The binder covers a patch of Sphingomonas N-formylglutamate deformylase where a helix and neighbouring strands present tryptophan, leucine and isoleucine side chains, bordered by charged residues.

The target sequence is: MTRSPLSPPLLLPAAGGLPVLLSIPHSGREYPRWLLAESRRGLAALEPLEDPLVDRLAWRAIGLGVPTVIARAPRAAIDCNRSPEEIDPSTISMAPEADPGPRARGGLGLIPGRTPRDGELWRRKLSMAELEQRKAEAWTPYHQAVETGLEQLQRRFGEVLLLDCHSMPARGAKHPPIVFGDRHARTSARWLSDLARRTVEEQGLRVAFNDPYAGGWIVEHHGHPQAGVHALQIEIDRGHYLDATMRKPGPGFARLANLLEILARALGEALLGRAANLPAAAE

The starting design, a 90-residue minibinder, is: GRLRRILEAAREIKRESRNREEFVIRMVQYLIEKAGEDGEEEEEDVEEFAELAEELGEEMEEYRDSDTPFARFLYYLSREYIREALEELE

The predicted pose of the binder on its target:
């Protein structure tokens, strides 16, 4: 039985001179009918897995000409911020016996299986064949695009940044609205992480690192700062850019769109400045 | 209201734009930025906006496969903005 494929990622190649690539893995909202038919509670239980409108929020940064990879498939269908090994046996029939890891055991593996609010998401366990089909349609092309984009930027510039863009449930005024994850200094050099913090703080926003979000598989897999490929996850508090429905832009939308532009430019320009100030070894 | 301001911006952007492509791109950019707006809407403005939204949707089809990545991104977003704007007029 053939079903419509999941939407492939949107791939925006480089059109400017900044060594920054944007990854936006959780804003996808193209739900095919067959996916909704597999859901126990329908769209209302699947949408909360989204990072609503982070793709729209990035529009100014994308306007700088930085290459960008955007998931169009919903996170509920397959999570591009998980490794292929994070397969939850409670959700997938005949899953490998290997330990799926804590995110998958908690219900938020490669194919999310449950959430605290809505419980089990699917009418039945899914087959490994369906998992592999979803992976081939949405997950693999996403990561190939990220890898290719980073390689192309690195050939041009030497040192590059992957900025992995996310949003988090509103936490209230007492918590920093911006959380960066560099896997506790494993995926980005400290000087670049420090600059990211200062850049955001200069815009009047508080910042935390690695708490409560240290970064997911995208930054862990693609970030190799010792090889000149830095990766930072940014989590933006939804209450700062969405309205009360958490589905539409709110009064702060323009400010946070401007923040993403400022951040991409500042980090990109700093990376360019390092290259210009280093002695040419191979000329 | 909000629609009146959008329609006034559309007329200004049209005067400032060198060609139709620039007008369409700038209008989509303007609509991206109009979050959190207030206002009461008049029927005349609703009808005029609906015509504008349909025209932008049709014009944006030319950018689906544009060599300009930003235009392709705006095409990607326009599928949603136009629907969203029309739903708010119901």
């Amino acid at each position: 039985m053939t079903r419509s494929p999941l939407s492939p990622p949107l791939l925006l190649p480089a059109a400017g001179g900044l060594p920054v690539l944007l990854s936006i893995p959780h804003s996808g909202r193209e739900y095919p009918r067959w996916l909704l038919a597999e859901s126990r509670r329908g769209l209302a239980a699947l949408e909360p897995l989204e990072d609503p409108l982070v793709d729209r929020l990035a529009w100014r940064a994308i306007g700088l000409g930085v290459p960008t990879v955007i998931a169009r498939a919903p996170r509920a269908a397959i999570d591009c911020n998980r490794s292929p090994e994070e397969i939850d046996p409670s959700t997938i029939s005949m899953a490998p016996e290997a330990d799926p890891g804590p995110r998958a055991r908690g219900g938020l593996g490669l194919i999310p299986g449950r959430t605290p609010r809505d419980g089990e998401l699917w009418r039945r366990k899914l087959s490994m064949a369906e998992l592999e089909q979803r992976k081939a349609e949405a997950w693999t092309p996403y990561h190939q695009a990220v890898e290719t984009g980073l390689e192309q930027l690195q050939r041009r510039f030497g040192e590059v940044l992957l900025l992995d863009c996310h949003s988090m449930p509103a936490r209230g005024a007492k918590h920093p609205p911006i959380v960066f994850g560099d896997r506790h200094a494993r995926t980005s050099a400290r000087w670049l992480s420090d600059l990211a913090r200062r850049t955001v703080e200069e815009q009047g926003l508080r910042v935390a690192f690695n708490d409560p979000y240290a970064g997911g598989w995208i930054v862990e897999h693609h970030g190799h700062p010792q090889a000149g490929v830095h990766a930072l996850q940014i989590e933006i508090d939804r209450g700062h850019y969405l309205d009360a429905t958490m589905r539409k832009p709110g009064p702060g939308f323009a400010r946070l769109a401007n923040l993403l532009e400022i951040l991409a430019r500042a980090l990109g320009e700093a990376l360019l400045g390092r290259a210009a100030n280093l002695p040419a070894a191979a000329e | 209201g909000r629609l009146r301001r959008i329609l006034e911006a559309a007329r200004e952007i049209k005067r400032e734009s060198r060609n139709r492509e620039e007008f369409v791109i700038r209008m989509v950019q303007y609509l991206i930025e109009k979050a959190g707006e207030d206002g009461e809407e008049e029927e005349e403005d609703v009808e005029e906006f609906a015509e504008l939204a349909e025209e932008l949707g049709e014009e944006m089809e030319e950018y689906r496969d544009s060599d300009t990545p930003f235009a392709r991104f705006l095409y990607y977003l326009s599928r949603e903005y136009i629907r969203e704007a029309l739903e708010e007029l119901e």

All structures and effects on binding described here are computed, so they are plausible estimates rather than measurements.

The binder engages through helices 2 and 4. Its Q29, I32, E33, F70 and F73 gather around target W59, while its E33, E80, E84 and E88 pair with target R60, R29, R56 and K248, respectively. Each variant is made from the current lead, initially the starting design. Residues belong to the binder unless identified as the target's.

E80->F with E88->Q yields a looser predicted binder. The mutations remove the charges that pair with target R29 and K248, which may explain the loss, although their effects cannot be separated.

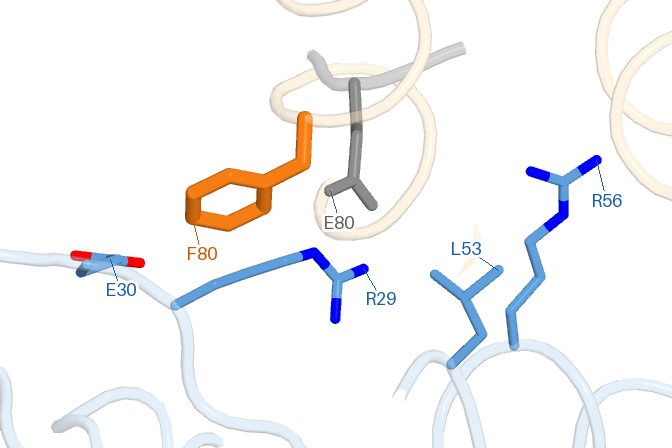
E80->F is shown with the old side chain gray, the new one orange, and target R29, E30, L53 and R56 blue. In every panel, a dashed line is a polar contact in that particular model; a bond that most other predictions lack is treated as absent in the text.

R72->I with Y76->I is predicted to weaken binding greatly. Binder R72 only grazes the target, but Y76 lies against target L10, D55 and R72 and hydrogen-bonds to that aspartate. Isoleucine has neither the ring nor the hydroxyl, a plausible source of the penalty.

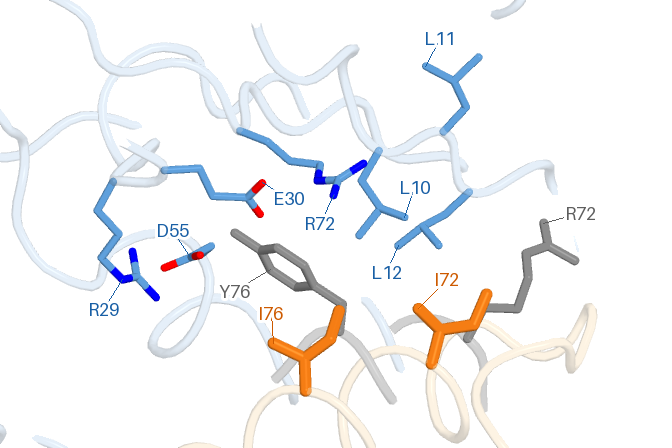
Y76->I and R72->I are laid onto the earlier pose, near target L10, L12, D55 and R72.

The modelled grip of the F70->V, R79->K variant is looser than before. R79 has no consistent partner, whereas F70 covers target W59, I62 and G63. Valine may be too short to span that patch, and its branching near the backbone suits helices poorly.

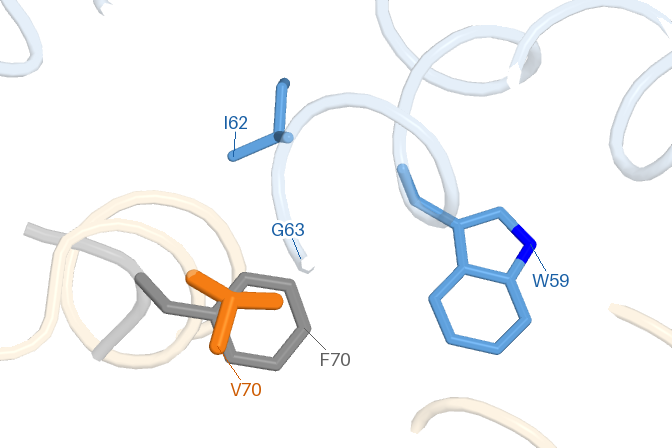
F70->V is shown beside target W59, I62 and G63.

Together, E33->Y, F70->S, F73->M and R79->F seem to hurt predicted binding badly. The variant gives up the salt bridge to target R60 and both rings lying on target W59 and I62, probably eroding the hydrophobic centre and its charged border at once.

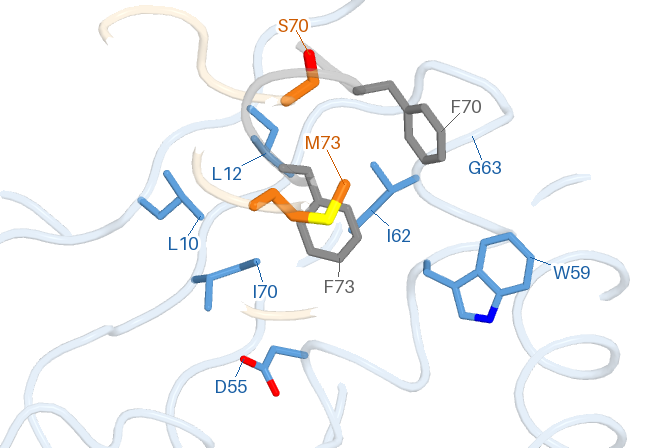
F73->M and F70->S appear with target L12, W59, I62 and I70.

Applying G36->L, Y76->F and Y81->W yields a much looser binder in the prediction. Phenylalanine cannot keep the hydrogen bond to target D55, and the other mutations add bulk near target P249 and R56. Crowding is possible, but there is no reliable model of the complex to confirm it.

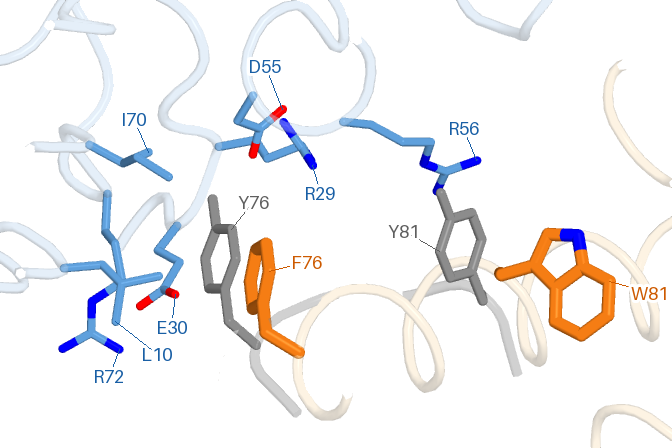
Y76->F and Y81->W appear with target L10, D55, R56 and R72.

The combination of Q29->F, I32->W, R79->N and Y81->Q is predicted to weaken binding sharply. Q29 and I32 already rest on target W59, so large rings may not fit there. The variant also loses the tyrosine that lies against target R56.

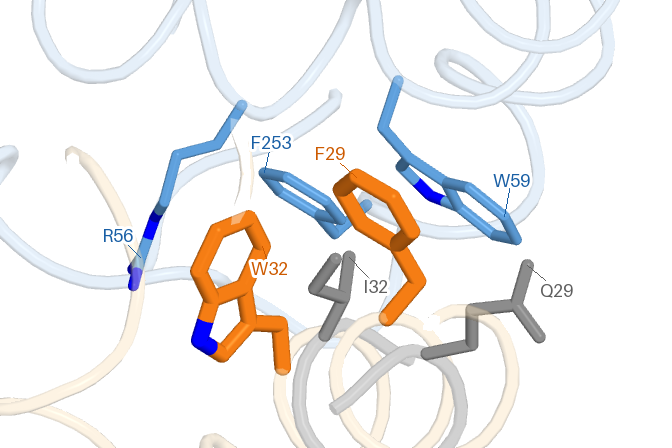
I32->W and Q29->F are shown near target R56, W59 and F253.

With I32->L, A35->V and P69->I, the expected grip is far looser. The original residues meet target W59, P249 and the stretch from L12 to A15, respectively. All the replacements are hydrophobic, which suggests that shape or backbone preference matters at one or more of these sites.

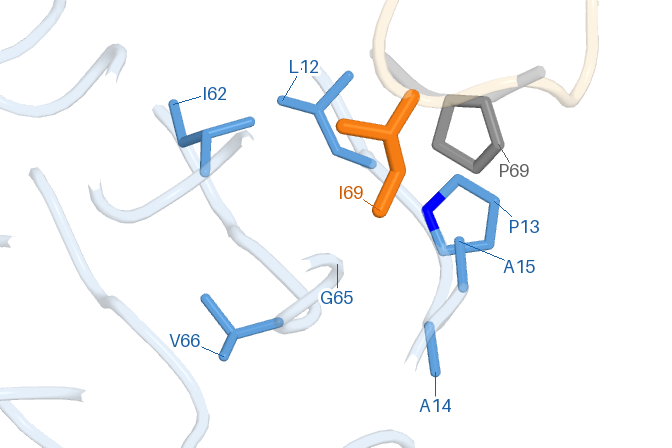
P69->I is shown near target L12, P13, A15 and I62.

The set I32->L, E33->V, E80->Y and E88->Q appears to hurt computed binding severely. Besides reshaping a contact with target W59, it removes the acidic partners of target R60, R29 and K248. Poorer charge complementarity is a likely contributor.

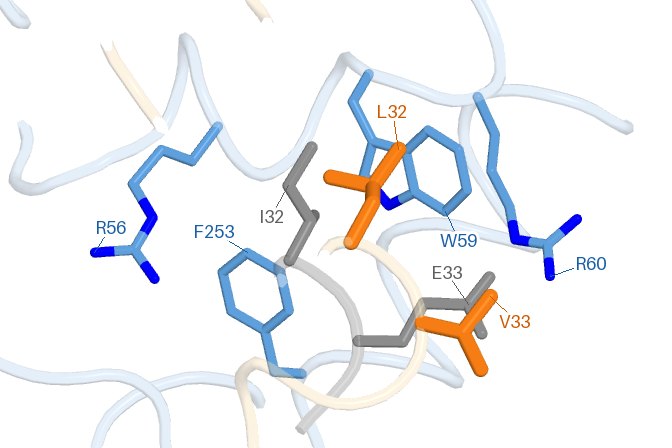
E33->V and I32->L are laid onto the earlier pose, near target R56, W59, R60 and F253.

F70->L, L77->Y and Y81->M yield a binder predicted to be about equivalent to the current lead. L70 only skims the patch that phenylalanine covered, and M81 keeps contact with target R56. Y77 gains a hydrogen bond to target D55 as Y76 loses its own, so gains and losses may cancel. The starting design remains the current lead.

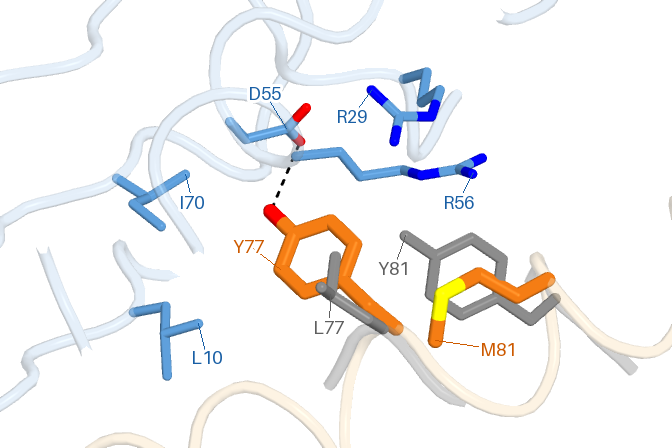
L77->Y and Y81->M appear with target R29, D55 and R56.

G36->D with E80->S is predicted to strengthen binding greatly. Where glycine hardly reached the target, D36 forms a salt bridge with target K248. Helix 2 also gains hydrogen bonds from the I32 backbone to target R56 and from E33 to target W59. These gains apparently outweigh the salt bridges lost between E80 and target R29 and between E84 and target R56. Both mutations are carried forward.

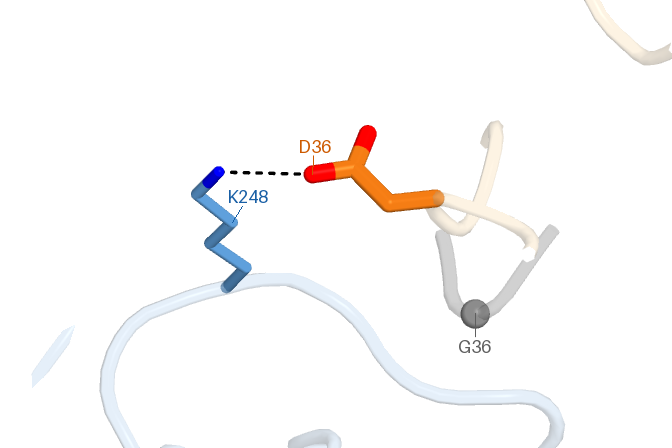
G36->D is shown beside target K248, with the old binder laid onto the new pose.

The E33->Q, A35->W, F73->L, S80->D variant has a far looser modelled grip than the current lead. Glutamine cannot sustain the salt bridge to target R60, tryptophan may crowd target G250, and leucine may underfill the space among target L12, W59, I62 and I70.

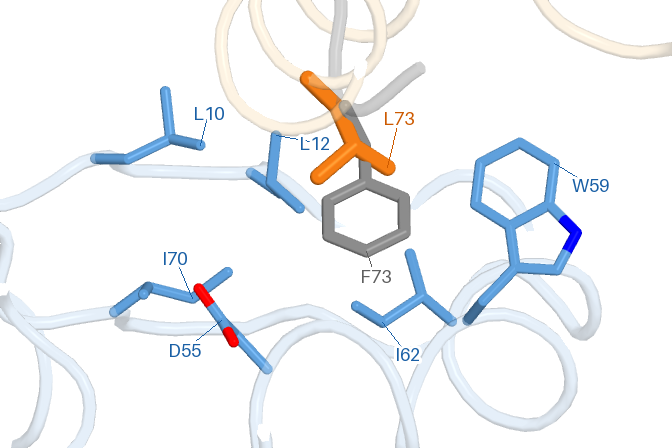
F73->L is shown among target L12, W59, I62 and I70.

Taken together, I32->V, D36->G, F70->L and E88->D seem very damaging to predicted binding. Both acidic partners of target K248 change, one removed and the other shortened, while two side chains on target W59 shrink. No single mutation can be blamed.

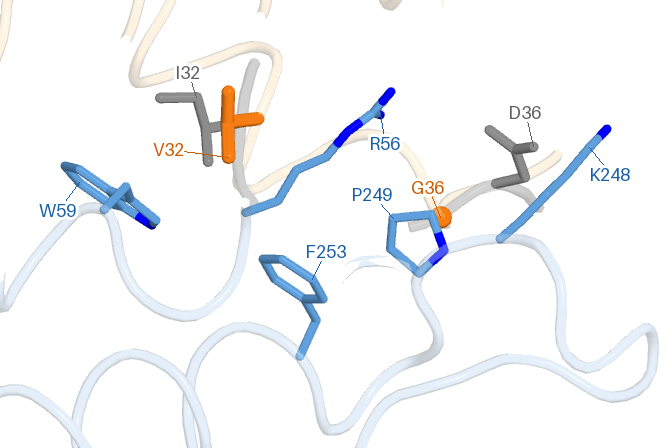
I32->V and D36->G appear with target R56, W59, K248 and F253.

L31->I, E84->M and E88->N yield a much looser predicted binder. L31 only brushes target R56, but in the current lead E84 and E88 pair with target R29 and K248. Neutralizing both probably loosens the end of helix 4.

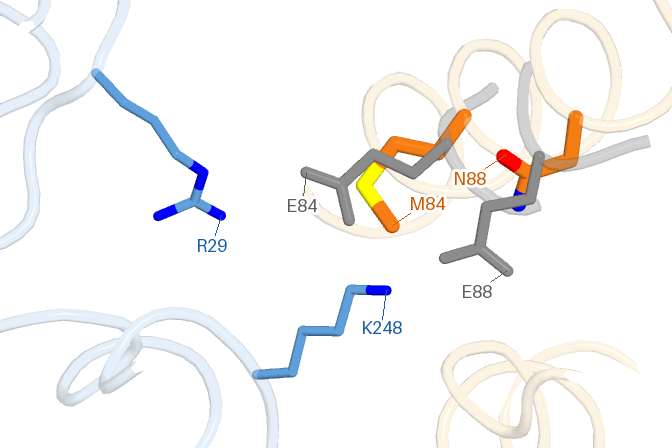
E84->M and E88->N are shown with target R29 and K248.

I25->Y, F73->Y and S80->E are predicted to strengthen binding substantially. Y25 reaches target W59, where isoleucine had no lasting contact. Y73 keeps the hydrophobic contacts of phenylalanine and adds a hydrogen bond to the backbone of target D55. The restored E80 sits near the like charges of target E30 and D55, so the tyrosines are the likelier source of the gain. This variant becomes the current lead.

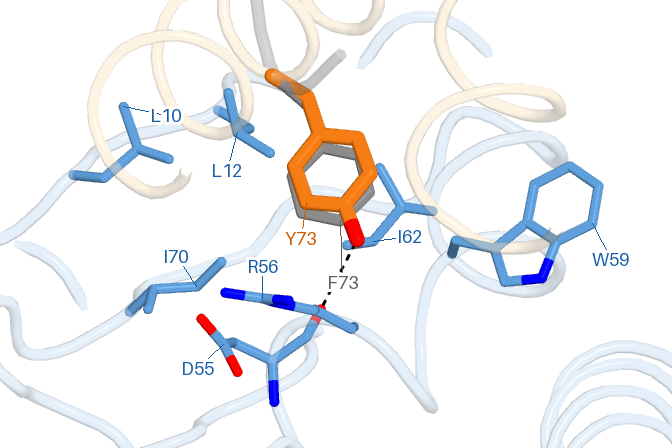
F73->Y is shown among target L12, D55, W59, I62 and I70.

With Q29->D, I32->V, D36->T and F70->L, the computed grip is tighter than before. D29 and V32 retain their predecessors' contacts. T36 trades a salt bridge, by now with target R56, for packing against target P249, and L70 reaches target W59 as well as I62 and G63. Y25 also gains a hydrogen bond to target R60. All four mutations are kept. Since I32->V and F70->L also occur in a variant that fares badly, their value may depend on their neighbours.

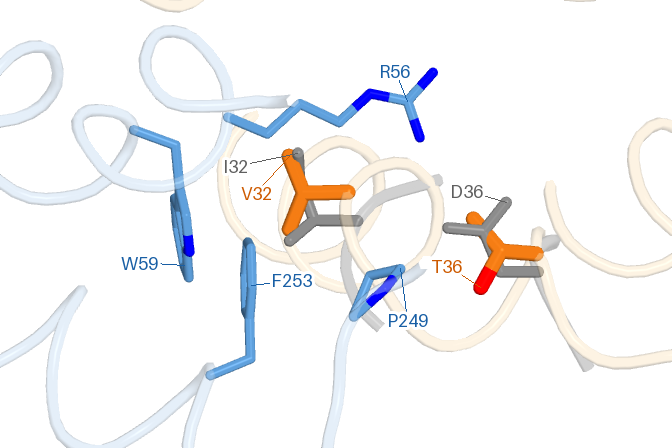
I32->V and D36->T appear with target R56, W59, P249 and F253.

This last variant is the best overall, with a confidently modelled interface and far better predicted binding than the start. It carries I25->Y, Q29->D, I32->V, G36->T, F70->L and F73->Y.

Its sequence is: GRLRRILEAAREIKRESRNREEFVYRMVDYLVEKATEDGEEEEEDVEEFAELAEELGEEMEEYRDSDTPLARYLYYLSREYIREALEELE

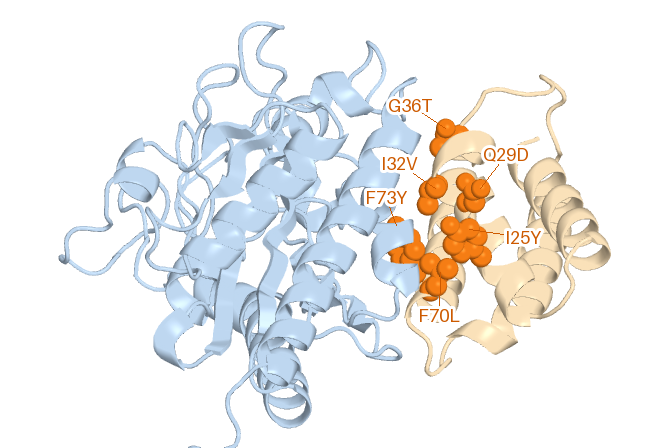
The final complex shows the target in pale blue and the binder in pale orange, with side chains that differ from the start as orange spheres.

The predictions favor a binder that covers target W59, L12 and I62 with closely fitting side chains: valine or isoleucine at 32, proline at 69, and leucine or phenylalanine at 70. Tyrosines suit the boundary with polar surface, where Y25, Y73 and Y81 combine packing with hydrogen bonds to target R60, D55 and R56, and Y76 lies against target L10. Position 36 suits a small polar residue, aspartate or threonine, near target K248 and P249. The largely basic border favors acidic partners, supplied in the best design by D38, E80 and E90, although individual pairings shift.

Because every variant combines mutations, the cautions are tentative. The predictions disfavor neutralizing several acidic residues at once, losing the ring at 73 or 76, shrinking 70 to valine or serine, and placing large aromatic side chains at 29, 32 or 35.